# Designing a nanobody against a phage head-tail connector

A leucine on one helix of the target, a phage gp6-like head-tail connector protein, meets all three binding loops (CDRs) of the starting nanobody. Around it lie more leucines, two aspartates and a histidine.

Target sequence: MIIAIETVREHCRIDADDSSEDSLLMIYIGAAKRHIEKWTRRNLYETNADAGFDTDEDRLLLDDDIRLVILLLVGHWYANREAVSDKNTSEMPLAVDALLQPYRIYGL

Starting nanobody: QVQLVESGGGVVQPGRSLRLSCAASGFTSSDYYTGWYRQAPGKQRELVASIIIIFDSINYADSVKGRFTISRDNSKNTMYLQMNSLKPEDTAVYYCAKLGAVSGGDFEYYWGQGTQVTVSS

Predicted starting complex, target first:
Amino acid sequence: MIIAIETVREHCRIDADDSSEDSLLMIYIGAAKRHIEKWTRRNLYETNADAGFDTDEDRLLLDDDIRLVILLLVGHWYANREAVSDKNTSEMPLAVDALLQPYRIYGL
Amino acid sequence: QVQLVESGGGVVQPGRSLRLSCAASGFTSSDYYTGWYRQAPGKQRELVASIIIIFDSINYADSVKGRFTISRDNSKNTMYLQMNSLKPEDTAVYYCAKLGAVSGGDFEYYWGQGTQVTVSS
């Protein structure tokens, strides 16, 4: 499990026993994984036993700093889920970039 | 107002130690993350050590593992970086950083002004 859904609910200020938006939160968790993979140019693995881990030189192993990035992304998207304005106030938090920087592969 | 103030930088010879401090003030909400970063001239800022407070875990850059120790005093809202066995490649401006909540459920990443560490013979 990438991150406990209860932790995501708490971060989004959803009641701990309110699972009514879990499907949306799970979609955001998947999108966050893809965002991290695109930004870092790495594949994210949940464990070092996952298929492909041993042969992927550019692997990124899930740890708590990456879980924090997922949490920030999901919280950001959840808070802005109804934003459709041309004056977009939902820019990706600079904190996400700072946390991911150590893992980024720069393309030349 | 939110403020991070670093101290403890200086000029030292290789193999010596320094202890950096980061005093935080003006934070009114739960902490998620605090860390030390460094930037050498002409290079990008890089993570040195961090505490992922929400998950109670600590990370180190490979280049400093076994030499540096991050810690914090929760009662004083102060974070420390103990730097042992310093090398010339550790020369940089060291910044502390903290993830704090802002209004509306978003988060903001705060930086200190930096403290210079120079390791030279």

Every structure and outcome here is computed rather than measured. Numbering runs sequentially along each chain, not by an antibody scheme. All substitutions are in the binder and are made on the running best, initially the starting nanobody.

1. Can you determine whether binding rises after I54V/S57K? No, predicted binding falls sharply. In CDR2, I54 only grazes target L68 and L71, while S57 hydrogen-bonds to target D64. The variant has no reliable pose. Lysine complements aspartate in charge but may be too long for serine's place.

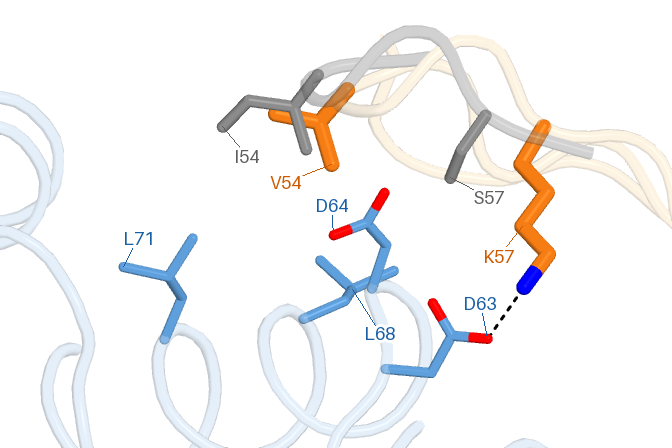
I54V/S57K is shown by target D64, L68 and L71, with old side chains gray, new ones orange and target residues blue. In every panel, a dashed line is a polar contact in that particular model; the text follows the consensus of the predictions, so the two can differ.

2. What happens to binding in the F55K/L99V design? It likely drops steeply. Binder F55 rests against target D64, R67 and L68, and binder L99 against target L68 and L72. No convincing complex emerges afterward, perhaps because lysine brings positive charge near an arginine, or valine cannot reach the leucines.

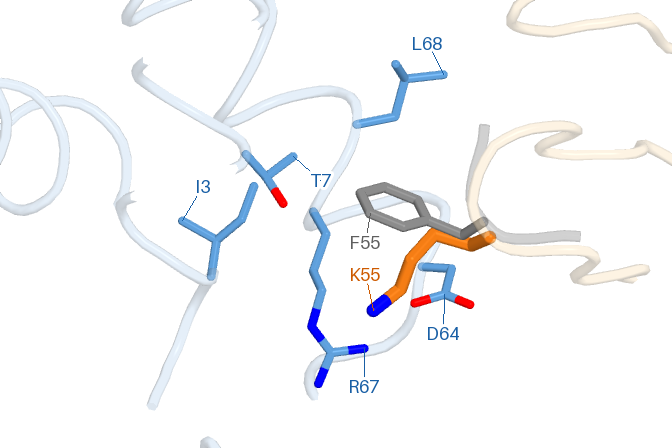
F55K is overlaid on the earlier pose beside target D64, R67 and L68.

3. Is it true that I52W/N59D/F107G would impair recognition of the target? True, predicted recognition is badly impaired. Binder I52 sits against target D64, D65 and L68, N59 brushes target D65, and F107 covers target H11 and L72. The variant cannot be placed confidently. Crowding by tryptophan, repulsion between aspartates and the missing ring are all plausible causes.

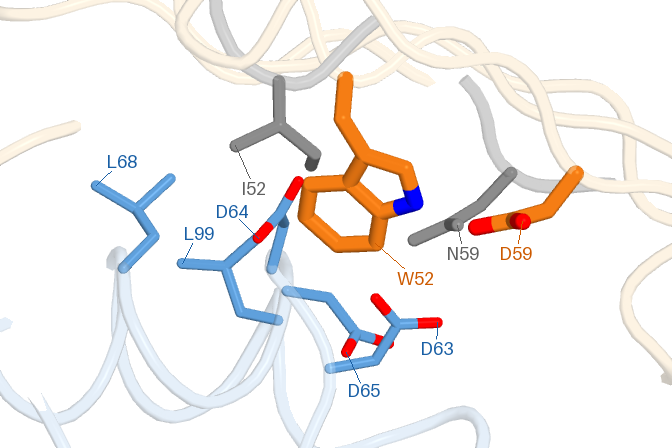
I52W/N59D appears with target D64, D65 and L68.

4. Can you tell whether I52V/D106S/F107Y damages the interface? No, binding likely holds, and the running best is unchanged. Valine keeps isoleucine's contacts with target D64, D65 and L68. In CDR3, serine loses a faint contact with target H76, and tyrosine stays on target H11 but leaves L72.

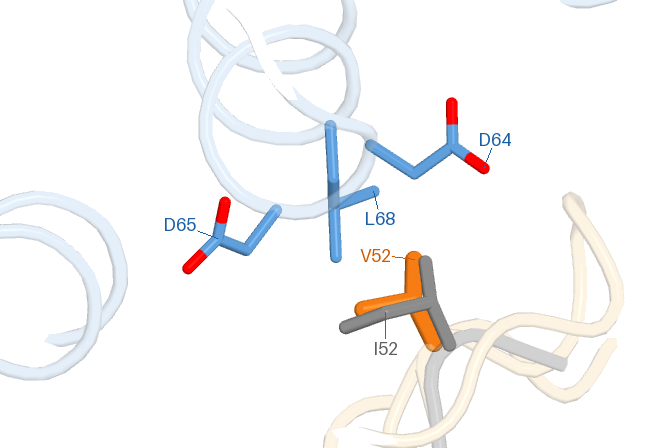
I52V appears with target D64, D65 and L68.

5. Does binding rise after Y32W/F55V? No, it is predicted to fall a long way, with no dependable pose. In CDR1, Y32 hydrogen-bonds to target H11 and lies against target L68 and L71. Tryptophan may be too bulky there, while valine may be too short to reach target R67 as F55 does.

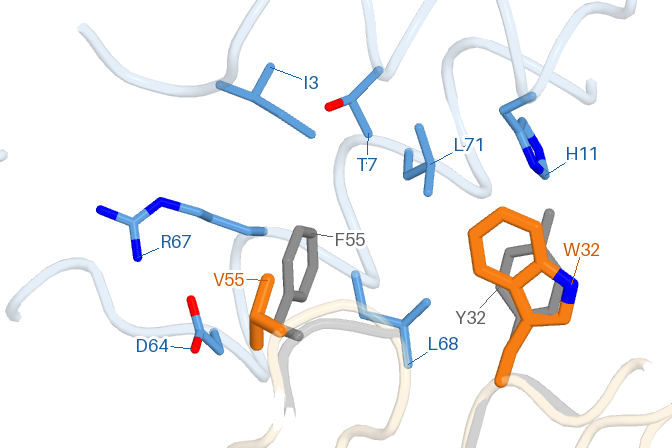
Y32W/F55V is overlaid on the earlier pose near target H11, R67 and L68.

6. How does binding fare with Y32E/Y33H/D106S? It likely weakens greatly, and no trustworthy complex emerges. Both original tyrosines touch target L68, and Y33 also meets target L99, whereas binder D106 is peripheral. Burying glutamate beside leucines could be costly, though its effect is not isolated.

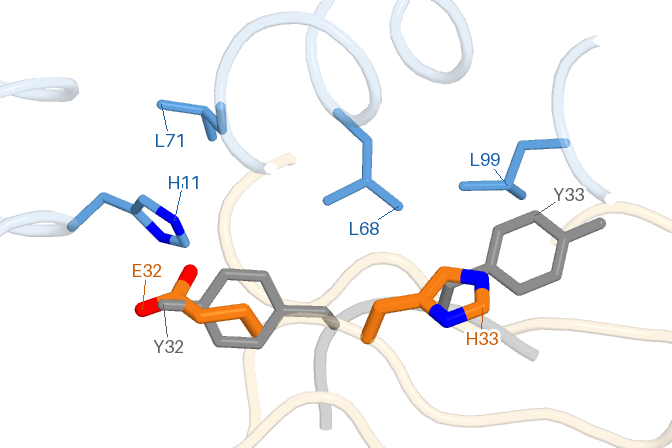
Y32E/Y33H appears with target H11, L68, L71 and L99.

7. Y32M/L99F would impair recognition: true? True, modelled recognition suffers severely. Binder Y32 and L99 together cover target L68, L71 and L72. Both replacements are hydrophobic, so shape may be the problem, but the variant's pose is too uncertain to say.

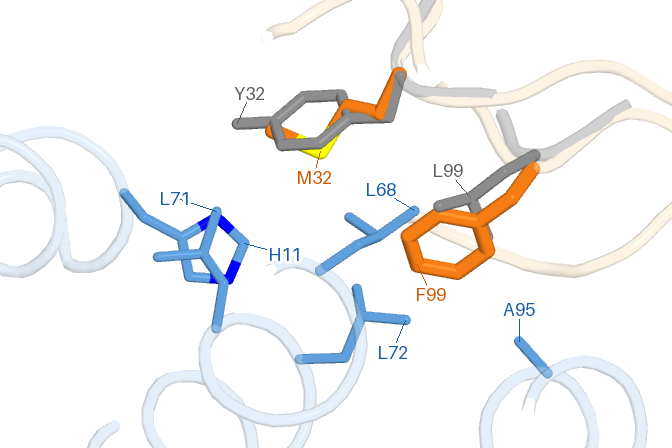
Y32M/L99F is overlaid on the earlier pose near target H11, L68, L71 and L72.

8. Would you say Y32L/F107Y damages the interface? No, it likely benefits binding, and this design becomes the running best. Leucine keeps target L68 but gives up the hydrogen bond to target H11 and the packing against L71. Binder Y107 touches target H11 but no longer L72. These contacts do not explain the gain.

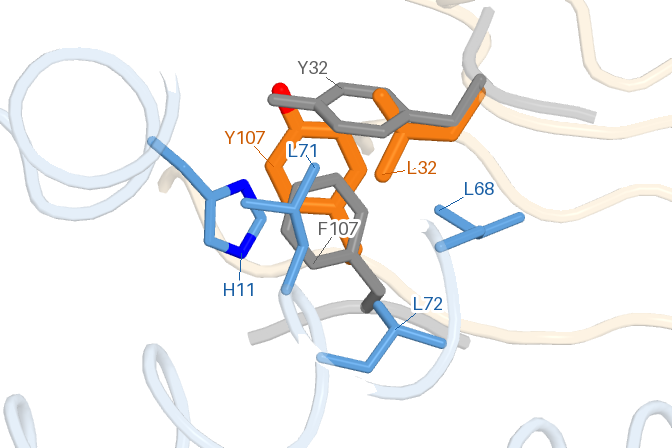
Y32L/F107Y appears with target H11, L68, L71 and L72.

9. Can you determine whether binding rises after I54V/G100V/G104P? Yes, predicted binding rises, and all three carry forward. Binder V54 settles against target L71 and P104 meets target R13, while V100 makes no lasting contact. The binder's G105 backbone now hydrogen-bonds to target H76, and its Y107 to target H11 and the L72 backbone. Meanwhile, binder L32 loosens from target L68, and framework Y37 and Q44 lose hydrogen bonds. Replacing two flexible glycines may steady CDR3.

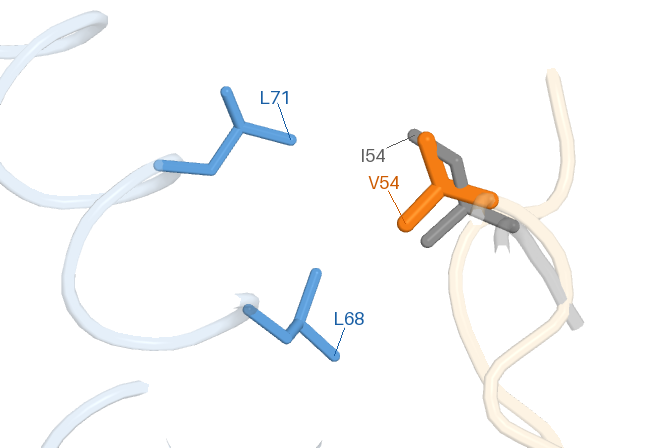
I54V appears with target L68 and L71.

10. What happens to binding with L32F/Y33M/S57L? It likely goes far down, leaving no reliable pose. Binder L32 skims target H11, L68 and L72, Y33 lies on target L68 and L99, and S57 hydrogen-bonds to target D64. Leucine's side chain cannot make that bond, which is one possible cause.

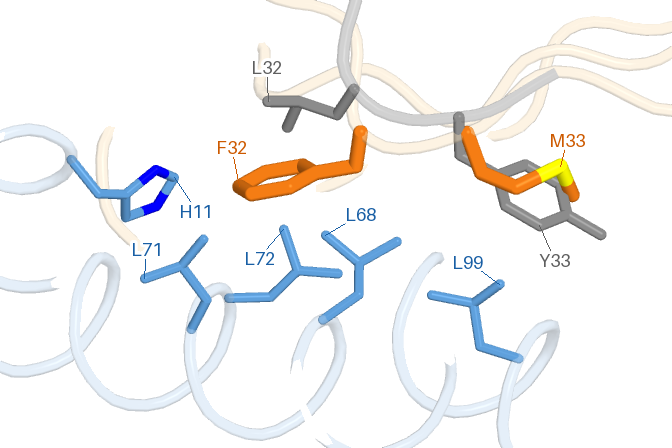
L32F/Y33M is overlaid on the earlier pose near target H11, L68 and L99.

11. Is it true that F55L/Y109L would impair recognition? Not true; predicted recognition improves, giving a new running best. Binder L55 keeps target D64 and R67, trading I3, T7 and L68 for L71. In CDR3, position 109 moves from target A98 to A95 and L99. Binder Y33 also gains a hydrogen bond to target D65. Leucines may fit these helical surfaces more neatly than rings.

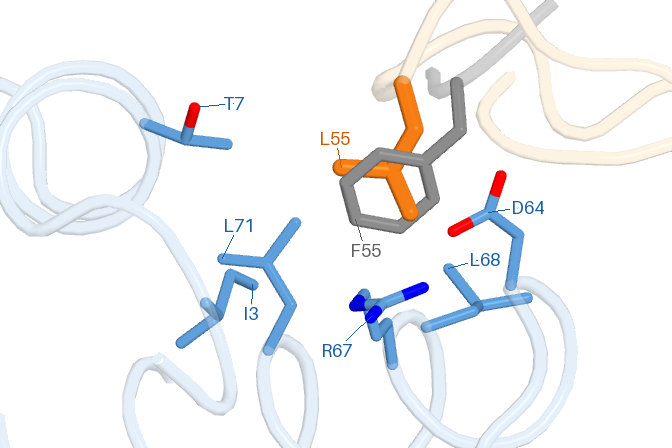
F55L appears with target D64, R67, L68 and L71.

12. Can you tell whether D31T/T34M harms the interface? No, binding likely holds. Neither CDR1 position touches the target consistently, before or after, which may explain the indifference. Neither substitution is kept.

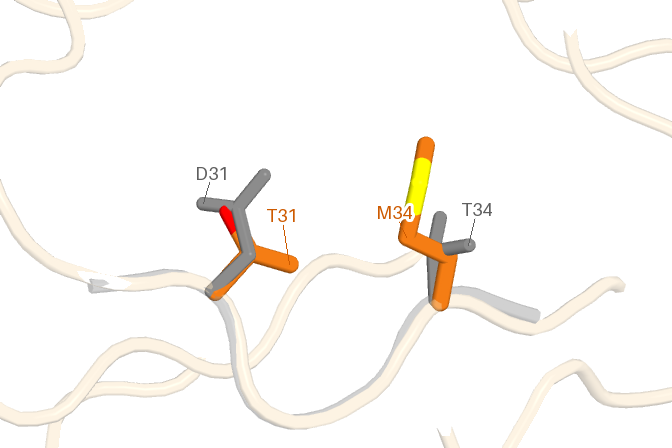
D31T/T34M is shown with no target residue close enough to draw.

13. Does binding rise after G105Y/Y107R? No, computed binding falls heavily. Position 105 exchanges its backbone hydrogen bond to target H76 for contact with A79. Arginine still touches target L72 but loses tyrosine's bonds to that residue's backbone and to H11. New hydrogen bonds from framework Q44 apparently cannot compensate.

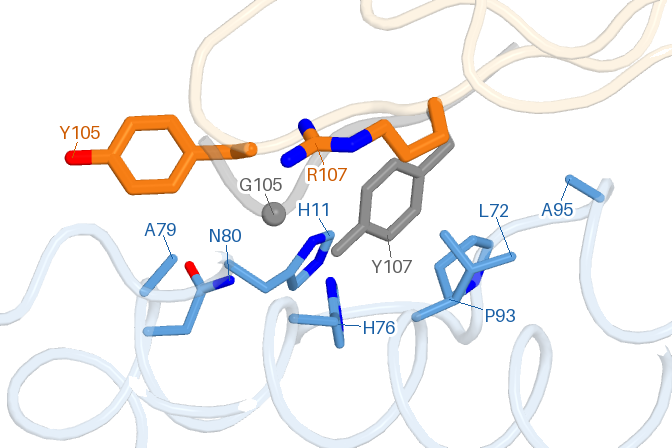
G105Y/Y107R appears with target H11, L72, H76 and A79.

14. What becomes of binding with T34M/V102R? It likely stays put, and the running best stands. Neither position, in CDR1 or CDR3, has a steady partner before or after. Framework Q44 gains a hydrogen bond to target Q101 without evident benefit.

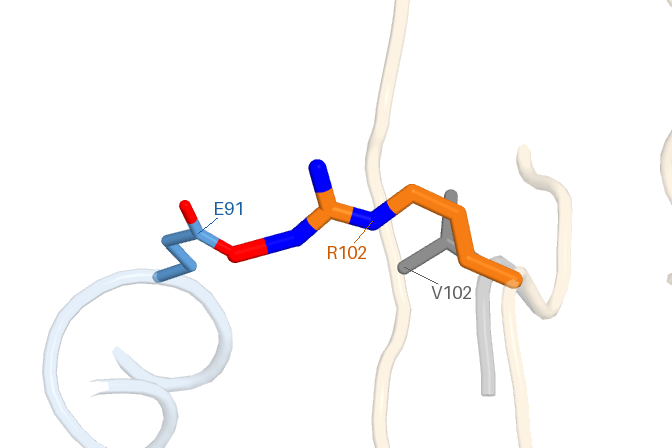
V102R appears with target E91.

15. G105L/Y107L would impair recognition: true? True, recognition is expected to weaken. Binder L105 touches target A79, and L107 touches target L72 and M92, but the hydrogen bonds to target H11, H76 and the L72 backbone disappear. Hydrophobic contact seems a poor replacement for them.

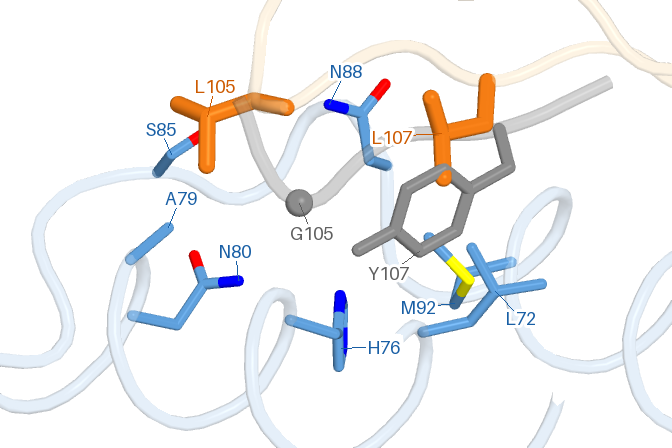
G105L/Y107L appears with target L72, H76, A79 and M92.

16. Would you say I52N/Y107H damages the interface? Yes, binding likely suffers. Asparagine keeps target L68 and hydrogen-bonds to D65 and the D64 backbone, but binder Y33 loses its own bond to target D65. Histidine retains target L72 without tyrosine's hydrogen bonds, perhaps for lack of reach. Either substitution could be responsible.

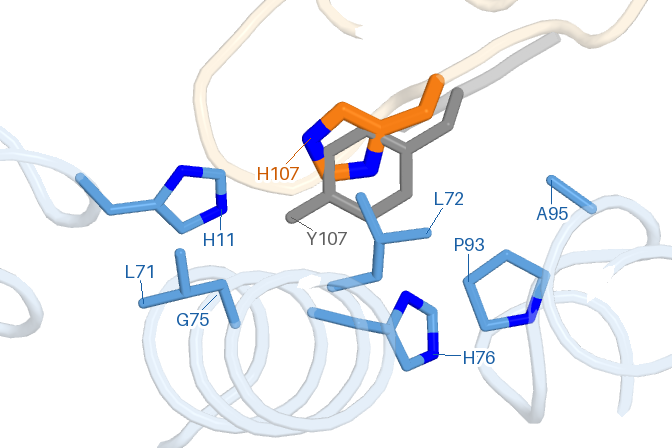
Y107H appears with target H11, L72 and H76.

17. Can you determine whether binding rises after Y33K/A101E? Yes, predicted binding rises, and both join the running best. Lysine replaces tyrosine's hydrogen bond to target D65 with a salt bridge while still lying against target L68 and L99. Position 101 in CDR3, previously unengaged, forms a salt bridge with target R13. Both charge pairs plausibly help.

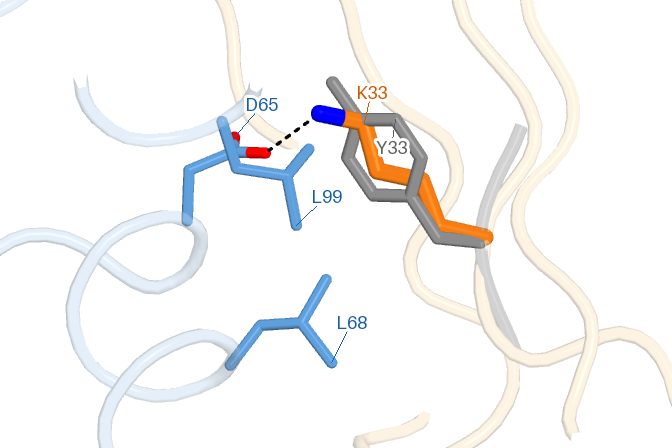
Y33K appears with target D65, L68 and L99.

18. What happens to binding with L99I/L109Q? It likely goes down sharply. Isoleucine keeps target L99 and gains A95 but abandons L68 and L72. Glutamine keeps target A95 and loses target L99. Altered branching and added polarity may both leave the hydrophobic patch less well covered.

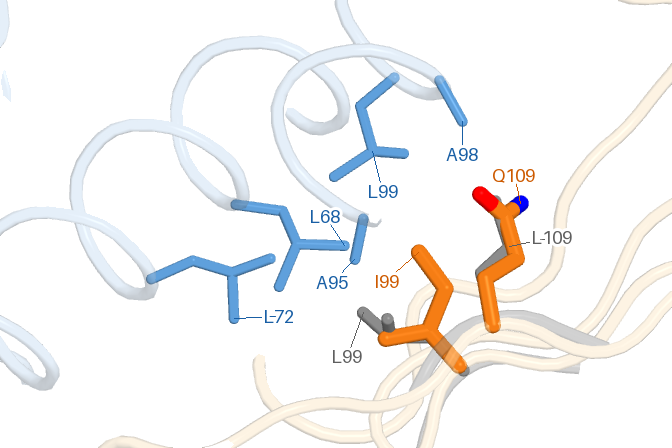
L99I/L109Q appears with target L68, L72, A95 and L99.

The best design overall is design 17, which carries Y32L/Y33K/I54V/F55L/G100V/A101E/G104P/F107Y/Y109L. It is predicted to bind far better than the start, with a confidently modelled interface.

Final nanobody: QVQLVESGGGVVQPGRSLRLSCAASGFTSSDLKTGWYRQAPGKQRELVASIIIVLDSINYADSVKGRFTISRDNSKNTMYLQMNSLKPEDTAVYYCAKLVEVSPGDYELYWGQGTQVTVSS

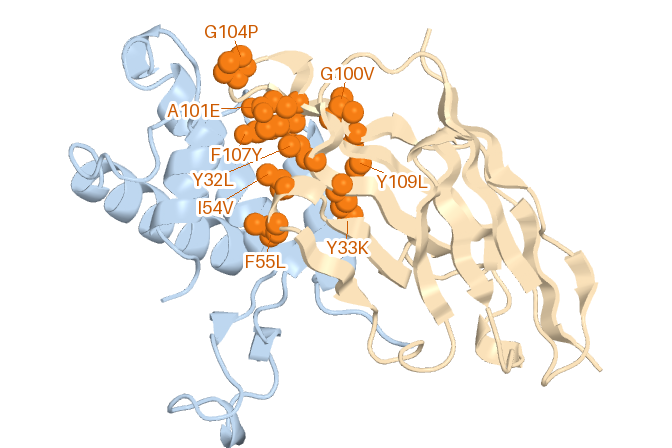
The whole final complex shows the target in pale blue, the binder in pale orange and side chains that differ from the start as orange spheres.

What does this target want from a binder? Over its hydrophobic patch of L68, L71, L72, A95 and L99, the predictions favor aliphatic side chains: leucine at binder positions 55, 99 and 109, valine at 54, and isoleucine or valine at 52.

Around that patch they favor matched polar partners. Binder K33 pairs with target D65, S57 with target D64, and E101 with target R13, which binder P104 also touches. Tyrosine at binder 107 bonds to target H11 and the L72 backbone, while glycine at 105 offers its backbone to target H76.

The predictions disfavor designs that replace binder S57, L99 or G105, or that put glycine, arginine, leucine or histidine at 107. The changes at binder 31, 34 and 102 make little difference. Because substitutions always come in groups, each single-position preference remains an inference.